Edits to an antibody Fv modelled against ribosomal protein bS20

The most distinctive residue of the site was an asparagine at the very end of the target sequence, just beyond a helix, which the starting antibody enclosed between its VH and VL domains. The target was small ribosomal subunit protein bS20 from Lactobacillaceae. All structures and binding outcomes described here were computed, and none was measured.

Target sequence: MPVIKSAIERMRTNEEARKKNASQKNEMRSAIKKFEKAEASGADDLDSAYRDAVAAIDHAKSKGLIKANNANRKKSHLANRLAKNDN

Starting Fv: VH: QVQLVQSGAEVKKPGASVKVSCRASGYTLDYAVVSWVRQAPGQGLEWMGWIITGDDRRDYSQKLQGRVTMTTDTSTNTVYMELRTLQSDDTAVYYCARREFSLGSYDDPYEVHVWGQGTTVTVSS VL: DVVMTQSPLSLPVTLGQPASISCRSSQSLVDSDGITWLNWFQQGPGQSPRRLIYKASNRDSGVPDRFSGSGSGTDFTLKISRVEAEDVGVYYCMQTMQSPHTFGGGTKVEIK

Computed backbone of the complex, before any changes:
């Protein structure tokens, strides 16, 4: 039954992709959370945490995990938060 | 210690443009927010906007919409503010500013907000 | 826009006496994380401004401990416990809670 075997292979491949995508999205979310934590505490690594969060967002976009509009919105939010600290 | 050194005073006619530079010395600008603030003679402070070095994100005061542009040159560690279509009420001292972290003692790190020396722009007919 | 209202406009003080400057915002300056986005600045005669206080109550490095900031929400105070000659100048509050960032009108502190 080629159709049944092909459907089973597709289900297994989809689950592996789902787990990988979730792990890569968690890396982006962790970088964003690290920036927010540095912002709240006034840590001296705020600028580098901003750079790392932007890089993680761009990485997720390049892998197709988030769309360009979503990536731009996330970066704009981080930029506005960073700017509150520099004025 | 970071110092912000601004370009010199300018005298302009209405309708012209001015481009003020703000150069960081003693430290490389790397994903830093640089803000611009102006002060008309005898008046208070007015926020103009900010730009983030390294990724070109920026926000401008709506009052100046369409007339202000902020840019960076990372190779010279410099931020620029250009104000176009100058009017007499644009006469002011223009300041750039940014936050700096500096290591104090081992267990007493500190934060300071650094301002440039100001650039006087006079718009007169 | 968030309107920042300072009082008084002019504050003559005697050396060694306390001074208190009020700042009120037209909207809350507290964000969803509980951070209060209110700064205080001092500008001496002929000088660039300098930040004294950030996030309502934190002194910038090098700011003497006679300066203190307090308040939350929409009502804020800058206090100088004992005014010294070097404290003359104009004091501004500023909000960075939302764009456009806005300053108060200033309070001129002078020795009488």

Numbering is sequential along each chain, and residues without a VH or VL label belong to the target. In the starting model the terminal Asn87 was hydrogen-bonded to VH Ser35, VL Asn39 and VL His101. VH also covered helical residues around Asp47, Tyr50 and Ala79, while VL lay against Glu39, Arg81 and Lys84. Each round was built on the running best and compared with it.

Round 1 introduced tryptophan in place of VH Tyr31, tyrosine in place of VH Arg98 and VL Lys55, and glycine in place of VH His113. The set was strongly disfavored by the calculation. VH Tyr31 had rested against Tyr50 and Arg51, VH Arg98 had formed a salt bridge with Asp47, and VH His113 and VL Lys55 had bonded to the backbone of Asp86 and Glu39, respectively. Removing basic groups from this acidic surface was a plausible cost, but the variant could not be docked reliably.

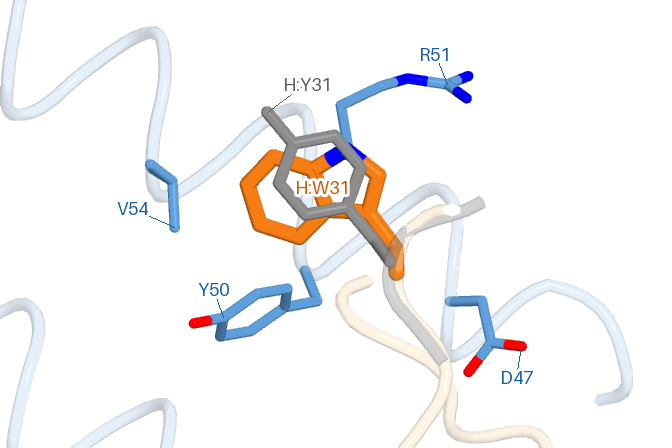
Tryptophan in place of VH Tyr31, overlaid on the earlier pose near Tyr50 and Arg51, with the old side chain gray, the new one orange and target residues blue. Each close-up shows one of several predicted models, with close polar atoms joined by dashes; the text follows the consensus of the predictions, so the two can differ.

Round 2 placed tyrosine at VH Asp55, Arg99 and Leu103, with methionine in place of VH Phe101, and was predicted to weaken binding. VH Asp55 had hydrogen-bonded to Tyr50. In CDR-H3, Arg99 had paired with the target's Asp47 and Asp86, Phe101 had lain against its Ala43 and Asp44, and Leu103 had made no lasting contact. The new pose was uncertain, although tyrosine could not have supplied the arginine's charge.

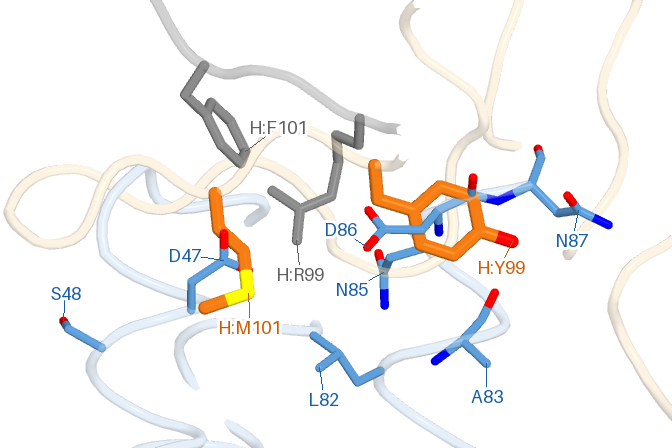
Tyrosine in place of VH Arg99 and methionine in place of VH Phe101, overlaid on the earlier pose near Asp47 and Asp86.

In round 3, phenylalanine in place of VL Ile35 and glutamine in place of VL Trp37 were predicted to be deleterious. Within CDR-L1, the isoleucine had touched Ala40 and the tryptophan had spanned Glu39, Lys84 and Asn85. No dependable pose emerged, but glutamine would offer those side chains much less surface than an indole ring.

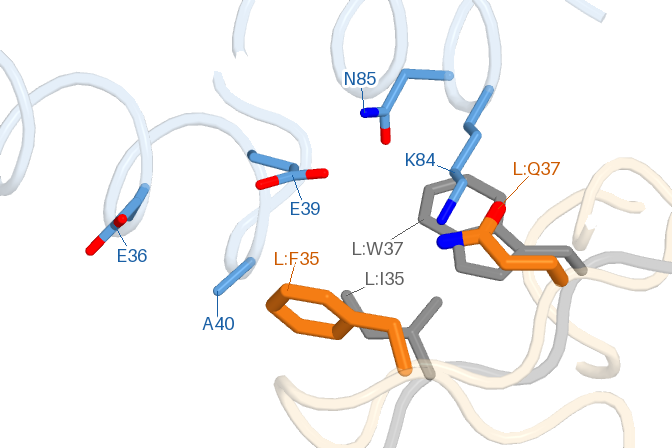
Phenylalanine in place of VL Ile35 and glutamine in place of VL Trp37, with Glu39, Ala40, Lys84 and Asn85.

Round 4 combined tyrosine in place of VH Arg99 and VL Thr96, lysine in place of VH Phe101 and serine in place of VH His113. The calculation disfavored it. VL Thr96, in CDR-L3, had bonded to the Lys84 backbone and, like VH His113, had touched Asn87. Crowding the terminus from one side while withdrawing support from the other may have hurt, though the model was too uncertain to show it.

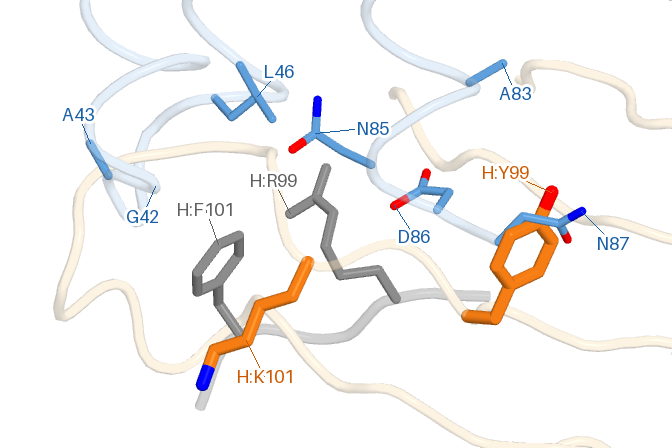
Tyrosine in place of VH Arg99 and lysine in place of VH Phe101, overlaid on the earlier pose near Ala43 and Asp86.

Round 5 brought proline in place of VH Ser35, phenylalanine in place of VH Arg57, leucine in place of VH Phe101 and threonine in place of VL Asn39. Weaker binding was predicted, without a trustworthy pose. VH Arg57 had lain along Lys75, Ser76 and Ala79, while the serine and asparagine had both bonded to Asn87. Proline lacks the serine hydroxyl and could also have distorted the strand beneath the terminus.

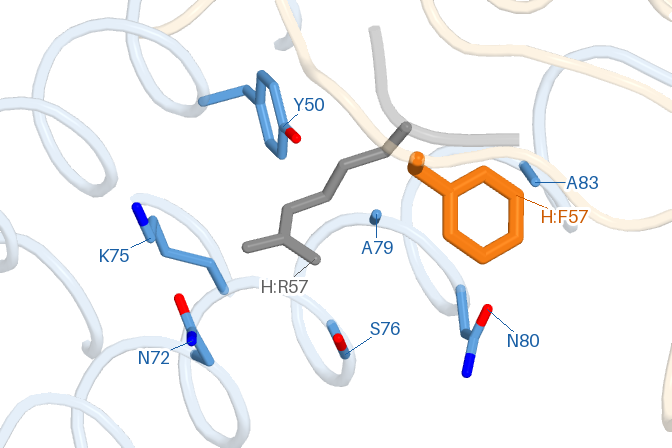
Phenylalanine in place of VH Arg57, overlaid on the earlier pose near Lys75, Ser76 and Ala79.

Glycine in place of VH Arg99 and methionine in place of VH Phe101, in round 6, were predicted to weaken binding greatly. The complex was poorly defined. Glycine left nothing to pair with Asp47 and Asp86 and may have loosened CDR-H3. However, every edit of VH Arg99 had come with an edit of VH Phe101, so their effects were inseparable.

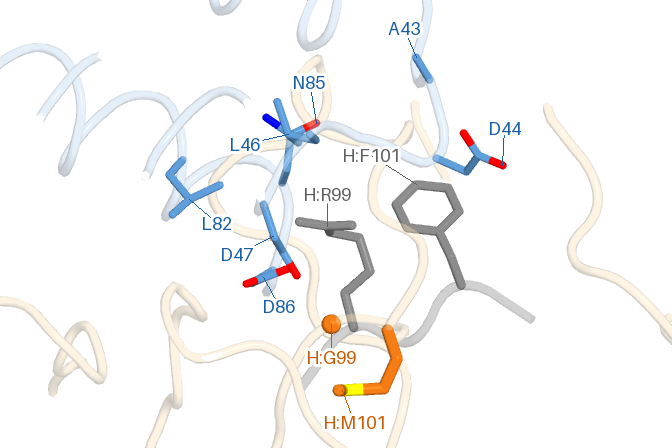
Glycine in place of VH Arg99 and methionine in place of VH Phe101, overlaid on the earlier pose near Asp44, Asp47 and Asp86.

Round 7, with leucine in place of VH Tyr31 and glycine in place of VH Arg57, was disfavored by the calculation. Both side chains became smaller, which presumably reduced the cover over Tyr50 and Arg51 and over the helix at Lys75 and Ala79. No reliable structure was available to confirm this.

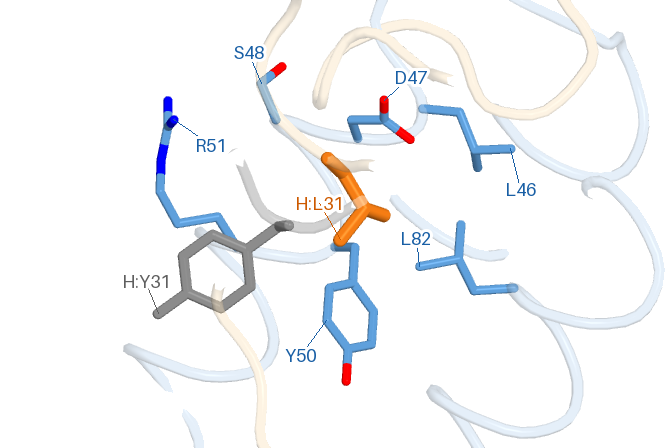
Leucine in place of VH Tyr31, overlaid on the earlier pose near Tyr50 and Arg51.

Round 8 introduced arginine in place of VH Pro109 and tyrosine in place of VL His101. The pair was predicted to strengthen binding and became the running best. The histidine, in CDR-L3, had bonded to Asn87; the longer tyrosine instead bonded to the Lys84 backbone and lay against both residues. The CDR-H3 arginine only grazed Asp44, though its charge suited that acidic loop. VL Asp31 gained a salt bridge with Arg81, and VL Asp33 no longer sat near the like-charged Glu39, while VH His113 and VL Ile35 lost some packing.

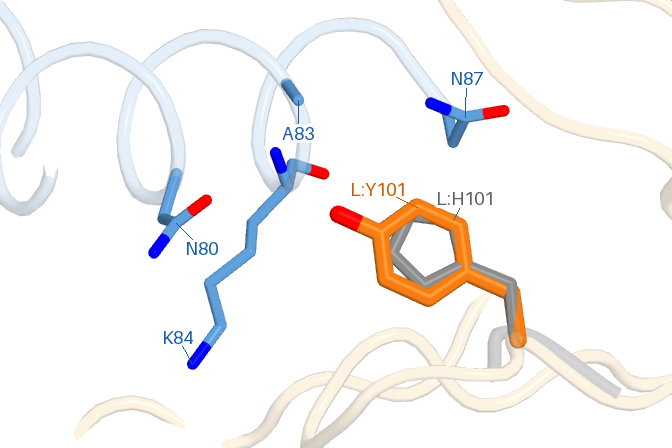
Tyrosine in place of VL His101, with Lys84 and Asn87.

Round 9 tested asparagine in place of VH Asp55, methionine in place of VH Arg57, glutamate in place of VH Ser102 and isoleucine in place of VH Asp108. It was predicted to be neutral and was not kept. The asparagine preserved the hydrogen bond to Tyr50, suggesting that this bond needed no charge. Methionine removed a positive charge beside Lys75 but gave up the arginine's bond to Ser76. The two CDR-H3 positions stayed clear of the target.

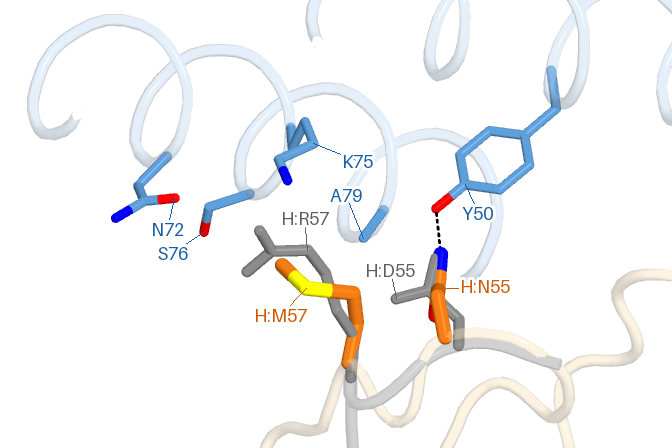
Methionine in place of VH Arg57 and asparagine in place of VH Asp55, with Tyr50, Lys75, Ser76 and Ala79.

In round 10, glutamine in place of VH Asp30, arginine in place of VH Tyr31, valine in place of VL Trp37 and isoleucine in place of VL Asn39 were predicted to be highly deleterious. The pose was unresolved. CDR-H1 had offered Arg51 a salt bridge and now carried a potentially repulsive positive charge. In VL, valine could cover little of Lys84 and Asn85, and the isoleucine side chain could not bond to Asn87.

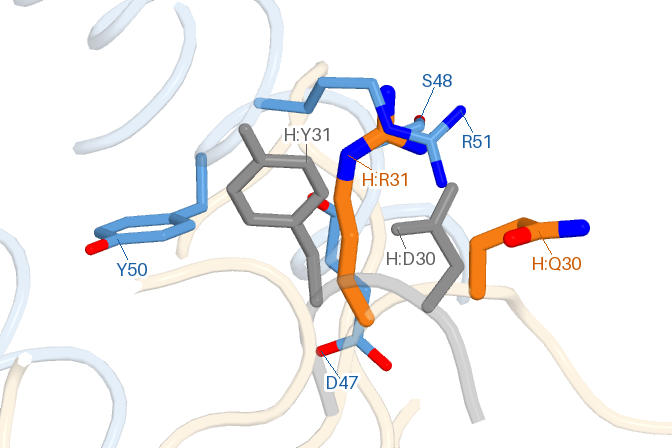
Glutamine in place of VH Asp30 and arginine in place of VH Tyr31, overlaid on the earlier pose near Tyr50 and Arg51.

The calculation strongly disfavored round 11, which had histidine in place of VH Asp55 and isoleucine in place of VL Tyr101. The original residues had hydrogen-bonded to Tyr50 and the Lys84 backbone, respectively. Isoleucine lacked the tyrosine's reach and histidine may have fitted poorly, but without a credible pose both explanations remained tentative.

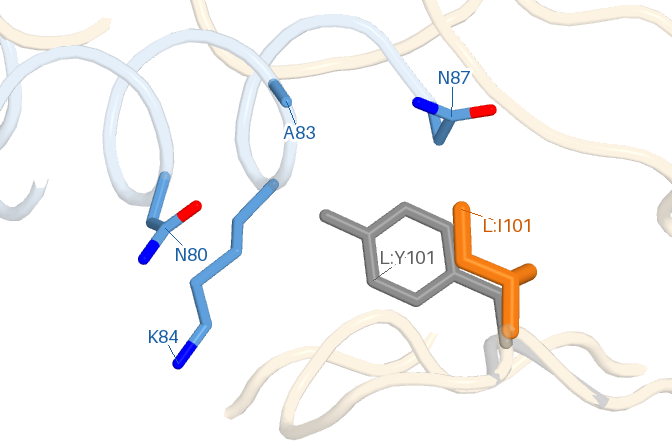
Isoleucine in place of VL Tyr101, overlaid on the earlier pose near Lys84 and Asn87.

Methionine in place of VH Arg57 and glycine in place of VH Tyr110, in round 12, were favored by the calculation and carried forward. The CDR-H2 methionine lay along Lys75, Ser76 and Ala79, giving up the Ser76 hydrogen bond but also the like-charge clash with Lys75. VH His113 regained its packing against Asn87. The glycine did not touch the target and may have acted through CDR-H3 shape. Since the same methionine had belonged to the neutral set in round 9, it could not take sole credit.

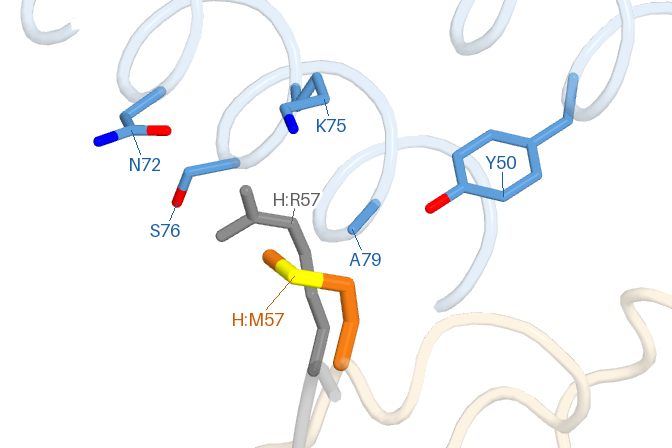
Methionine in place of VH Arg57, with Lys75, Ser76 and Ala79.

Round 13 put isoleucine in place of VH Thr28, VH Val34, VH Glu100 and VL Thr96. The set was predicted to be beneficial and became the running best. Only the VL position touched the target. There the threonine had by now contacted just Lys84, whereas isoleucine also reached Asn87 and bonded to Lys84 through its own backbone. VH Arg99 and His113 gained hydrogen bonds at Asp86 and Asn87, while VL Lys55 and Tyr101 lost theirs to Glu39 and Lys84. A closer fit around the terminus was the likely gain, possibly helped indirectly by the VH edits.

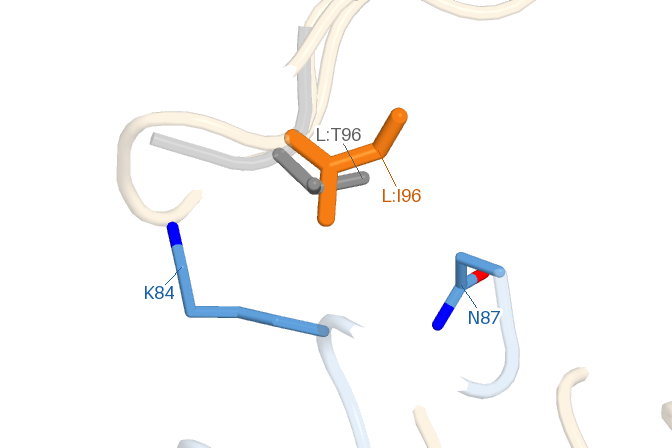
Isoleucine in place of VL Thr96, with Lys84 and Asn87.

Round 14 used tyrosine in place of VH Phe101 and glutamine in place of VL Ile96, and much weaker binding was predicted. The tyrosine still rested on Asp44. The glutamine still touched Lys84 and Asn87, now bonding to the Lys84 backbone through its side chain, and VH His113 lost its bond to the Asn87 backbone. Burying extra polar groups may have been costly, but these modest changes did not explain so large an effect.

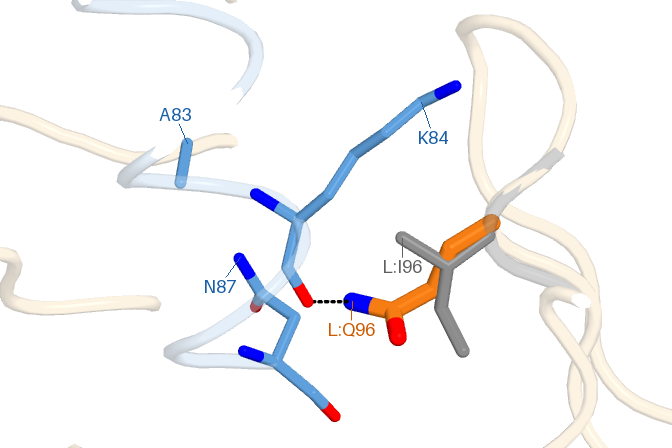
Glutamine in place of VL Ile96, with Ala83, Lys84 and Asn87.

In round 15, glutamate in place of VH Asp30 and leucine in place of VH Ile52 were disfavored by the calculation. Despite its identical charge, glutamate only brushed Arg51, and the salt bridge disappeared. Leucine kept the contacts with Tyr50 and Ala79, but VH Trp50 came away from Ala79 and Asn80, and VH Met57 from Lys75. New contacts with Glu39, Asp45 and Leu46 apparently did not compensate.

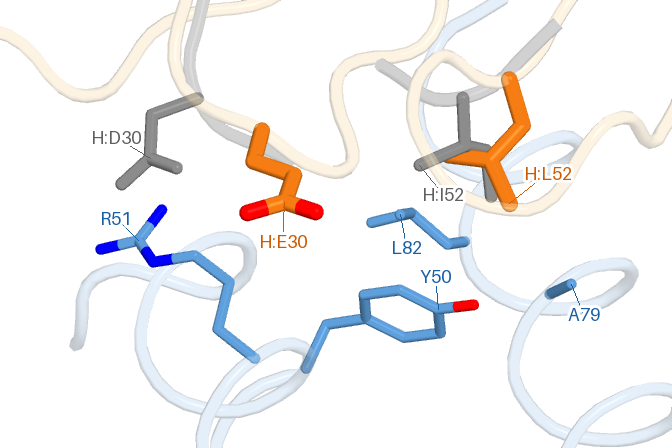
Glutamate in place of VH Asp30 and leucine in place of VH Ile52, with Tyr50, Arg51 and Ala79.

Round 16 introduced asparagine in place of VH Asp30, threonine in place of VH Val33 and VL Asn39, and tryptophan in place of VL Tyr101. It was predicted to be deleterious. VH Thr33 gained hydrogen bonding to Asp86 but lost the valine's contact with Leu82, and the tryptophan extended over Ala83 and Lys84. The gains were probably outweighed by the loss of the Arg51 salt bridge and of the bond from VL position 39 to Asn87, which threonine scarcely reached.

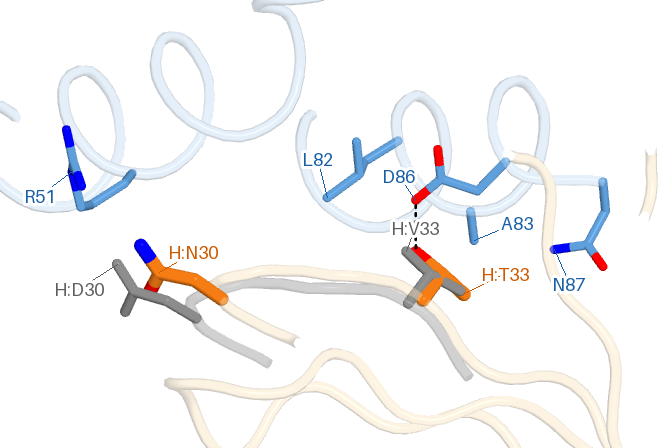
Asparagine in place of VH Asp30 and threonine in place of VH Val33, with Arg51, Leu82 and Asp86.

Round 17 restored valine in place of VH Ile34 and histidine in place of VL Tyr101, and was predicted to weaken binding. The histidine hydrogen-bonded to Asn87 where the tyrosine had packed against it. However, VH Ser35 and His113 lost bonds to Asn87, and VL Ile96 lost its bond to Lys84. The larger side chains may therefore have helped seat the terminus, although VH position 34 did not itself contact the target.

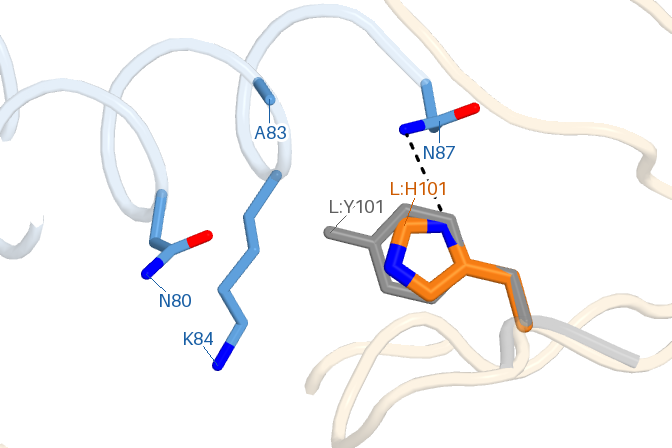
Histidine in place of VL Tyr101, with Lys84 and Asn87.

The best design overall came from round 13 and combined the edits of rounds 8, 12 and 13: VH Ile28, Ile34, Met57, Ile100, Arg109 and Gly110, and VL Ile96 and Tyr101. It was strongly favored over the start by the calculation, and its interface was modelled with confidence.

Final Fv: VH: QVQLVQSGAEVKKPGASVKVSCRASGYILDYAVISWVRQAPGQGLEWMGWIITGDDMRDYSQKLQGRVTMTTDTSTNTVYMELRTLQSDDTAVYYCARRIFSLGSYDDRGEVHVWGQGTTVTVSS VL: DVVMTQSPLSLPVTLGQPASISCRSSQSLVDSDGITWLNWFQQGPGQSPRRLIYKASNRDSGVPDRFSGSGSGTDFTLKISRVEAEDVGVYYCMQIMQSPYTFGGGTKVEIK

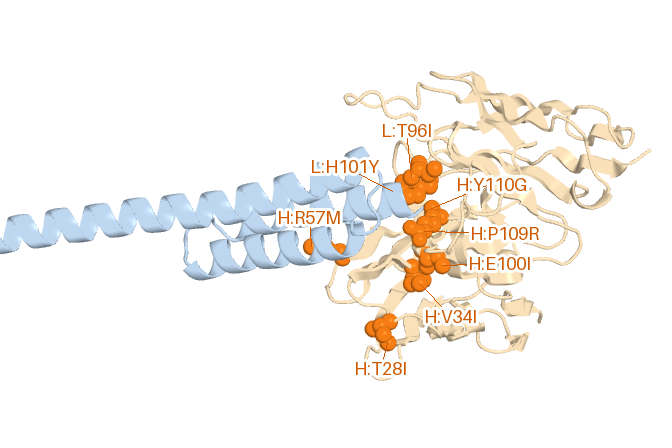
The final complex, with the target pale blue, the binder pale orange and side chains that differ from the start shown as orange spheres.

The predictions favored a binder that enclosed the target's terminal stretch, Lys84 to Asn87. Hydrogen-bonding side chains at VH positions 35 and 113 and VL position 39 held Asn87, with isoleucine at VL 96, tyrosine at VL 101 and tryptophan at VL 37 providing the walls. Charges were best matched locally, with arginines at VH 98 and 99 for Asp47, aspartate at VH 30 for Arg51, aspartates at VL 31 and 33 for Arg81, and an uncharged methionine at VH 57 beside Lys75. The helical face at Tyr50, Ala79, Leu82 and Ala83 was served by aromatic and branched residues at VH 31, 33, 50 and 52, with a hydrogen-bond partner for Tyr50 at VH 55.

The calculations argued against removing the CDR-H3 arginines or VH Phe101, replacing VH Tyr31, lengthening or neutralizing VH Asp30, and shrinking VL Trp37 or Tyr101. Because every round changed several residues, these preferences rested on combinations of edits and were not established for any position alone.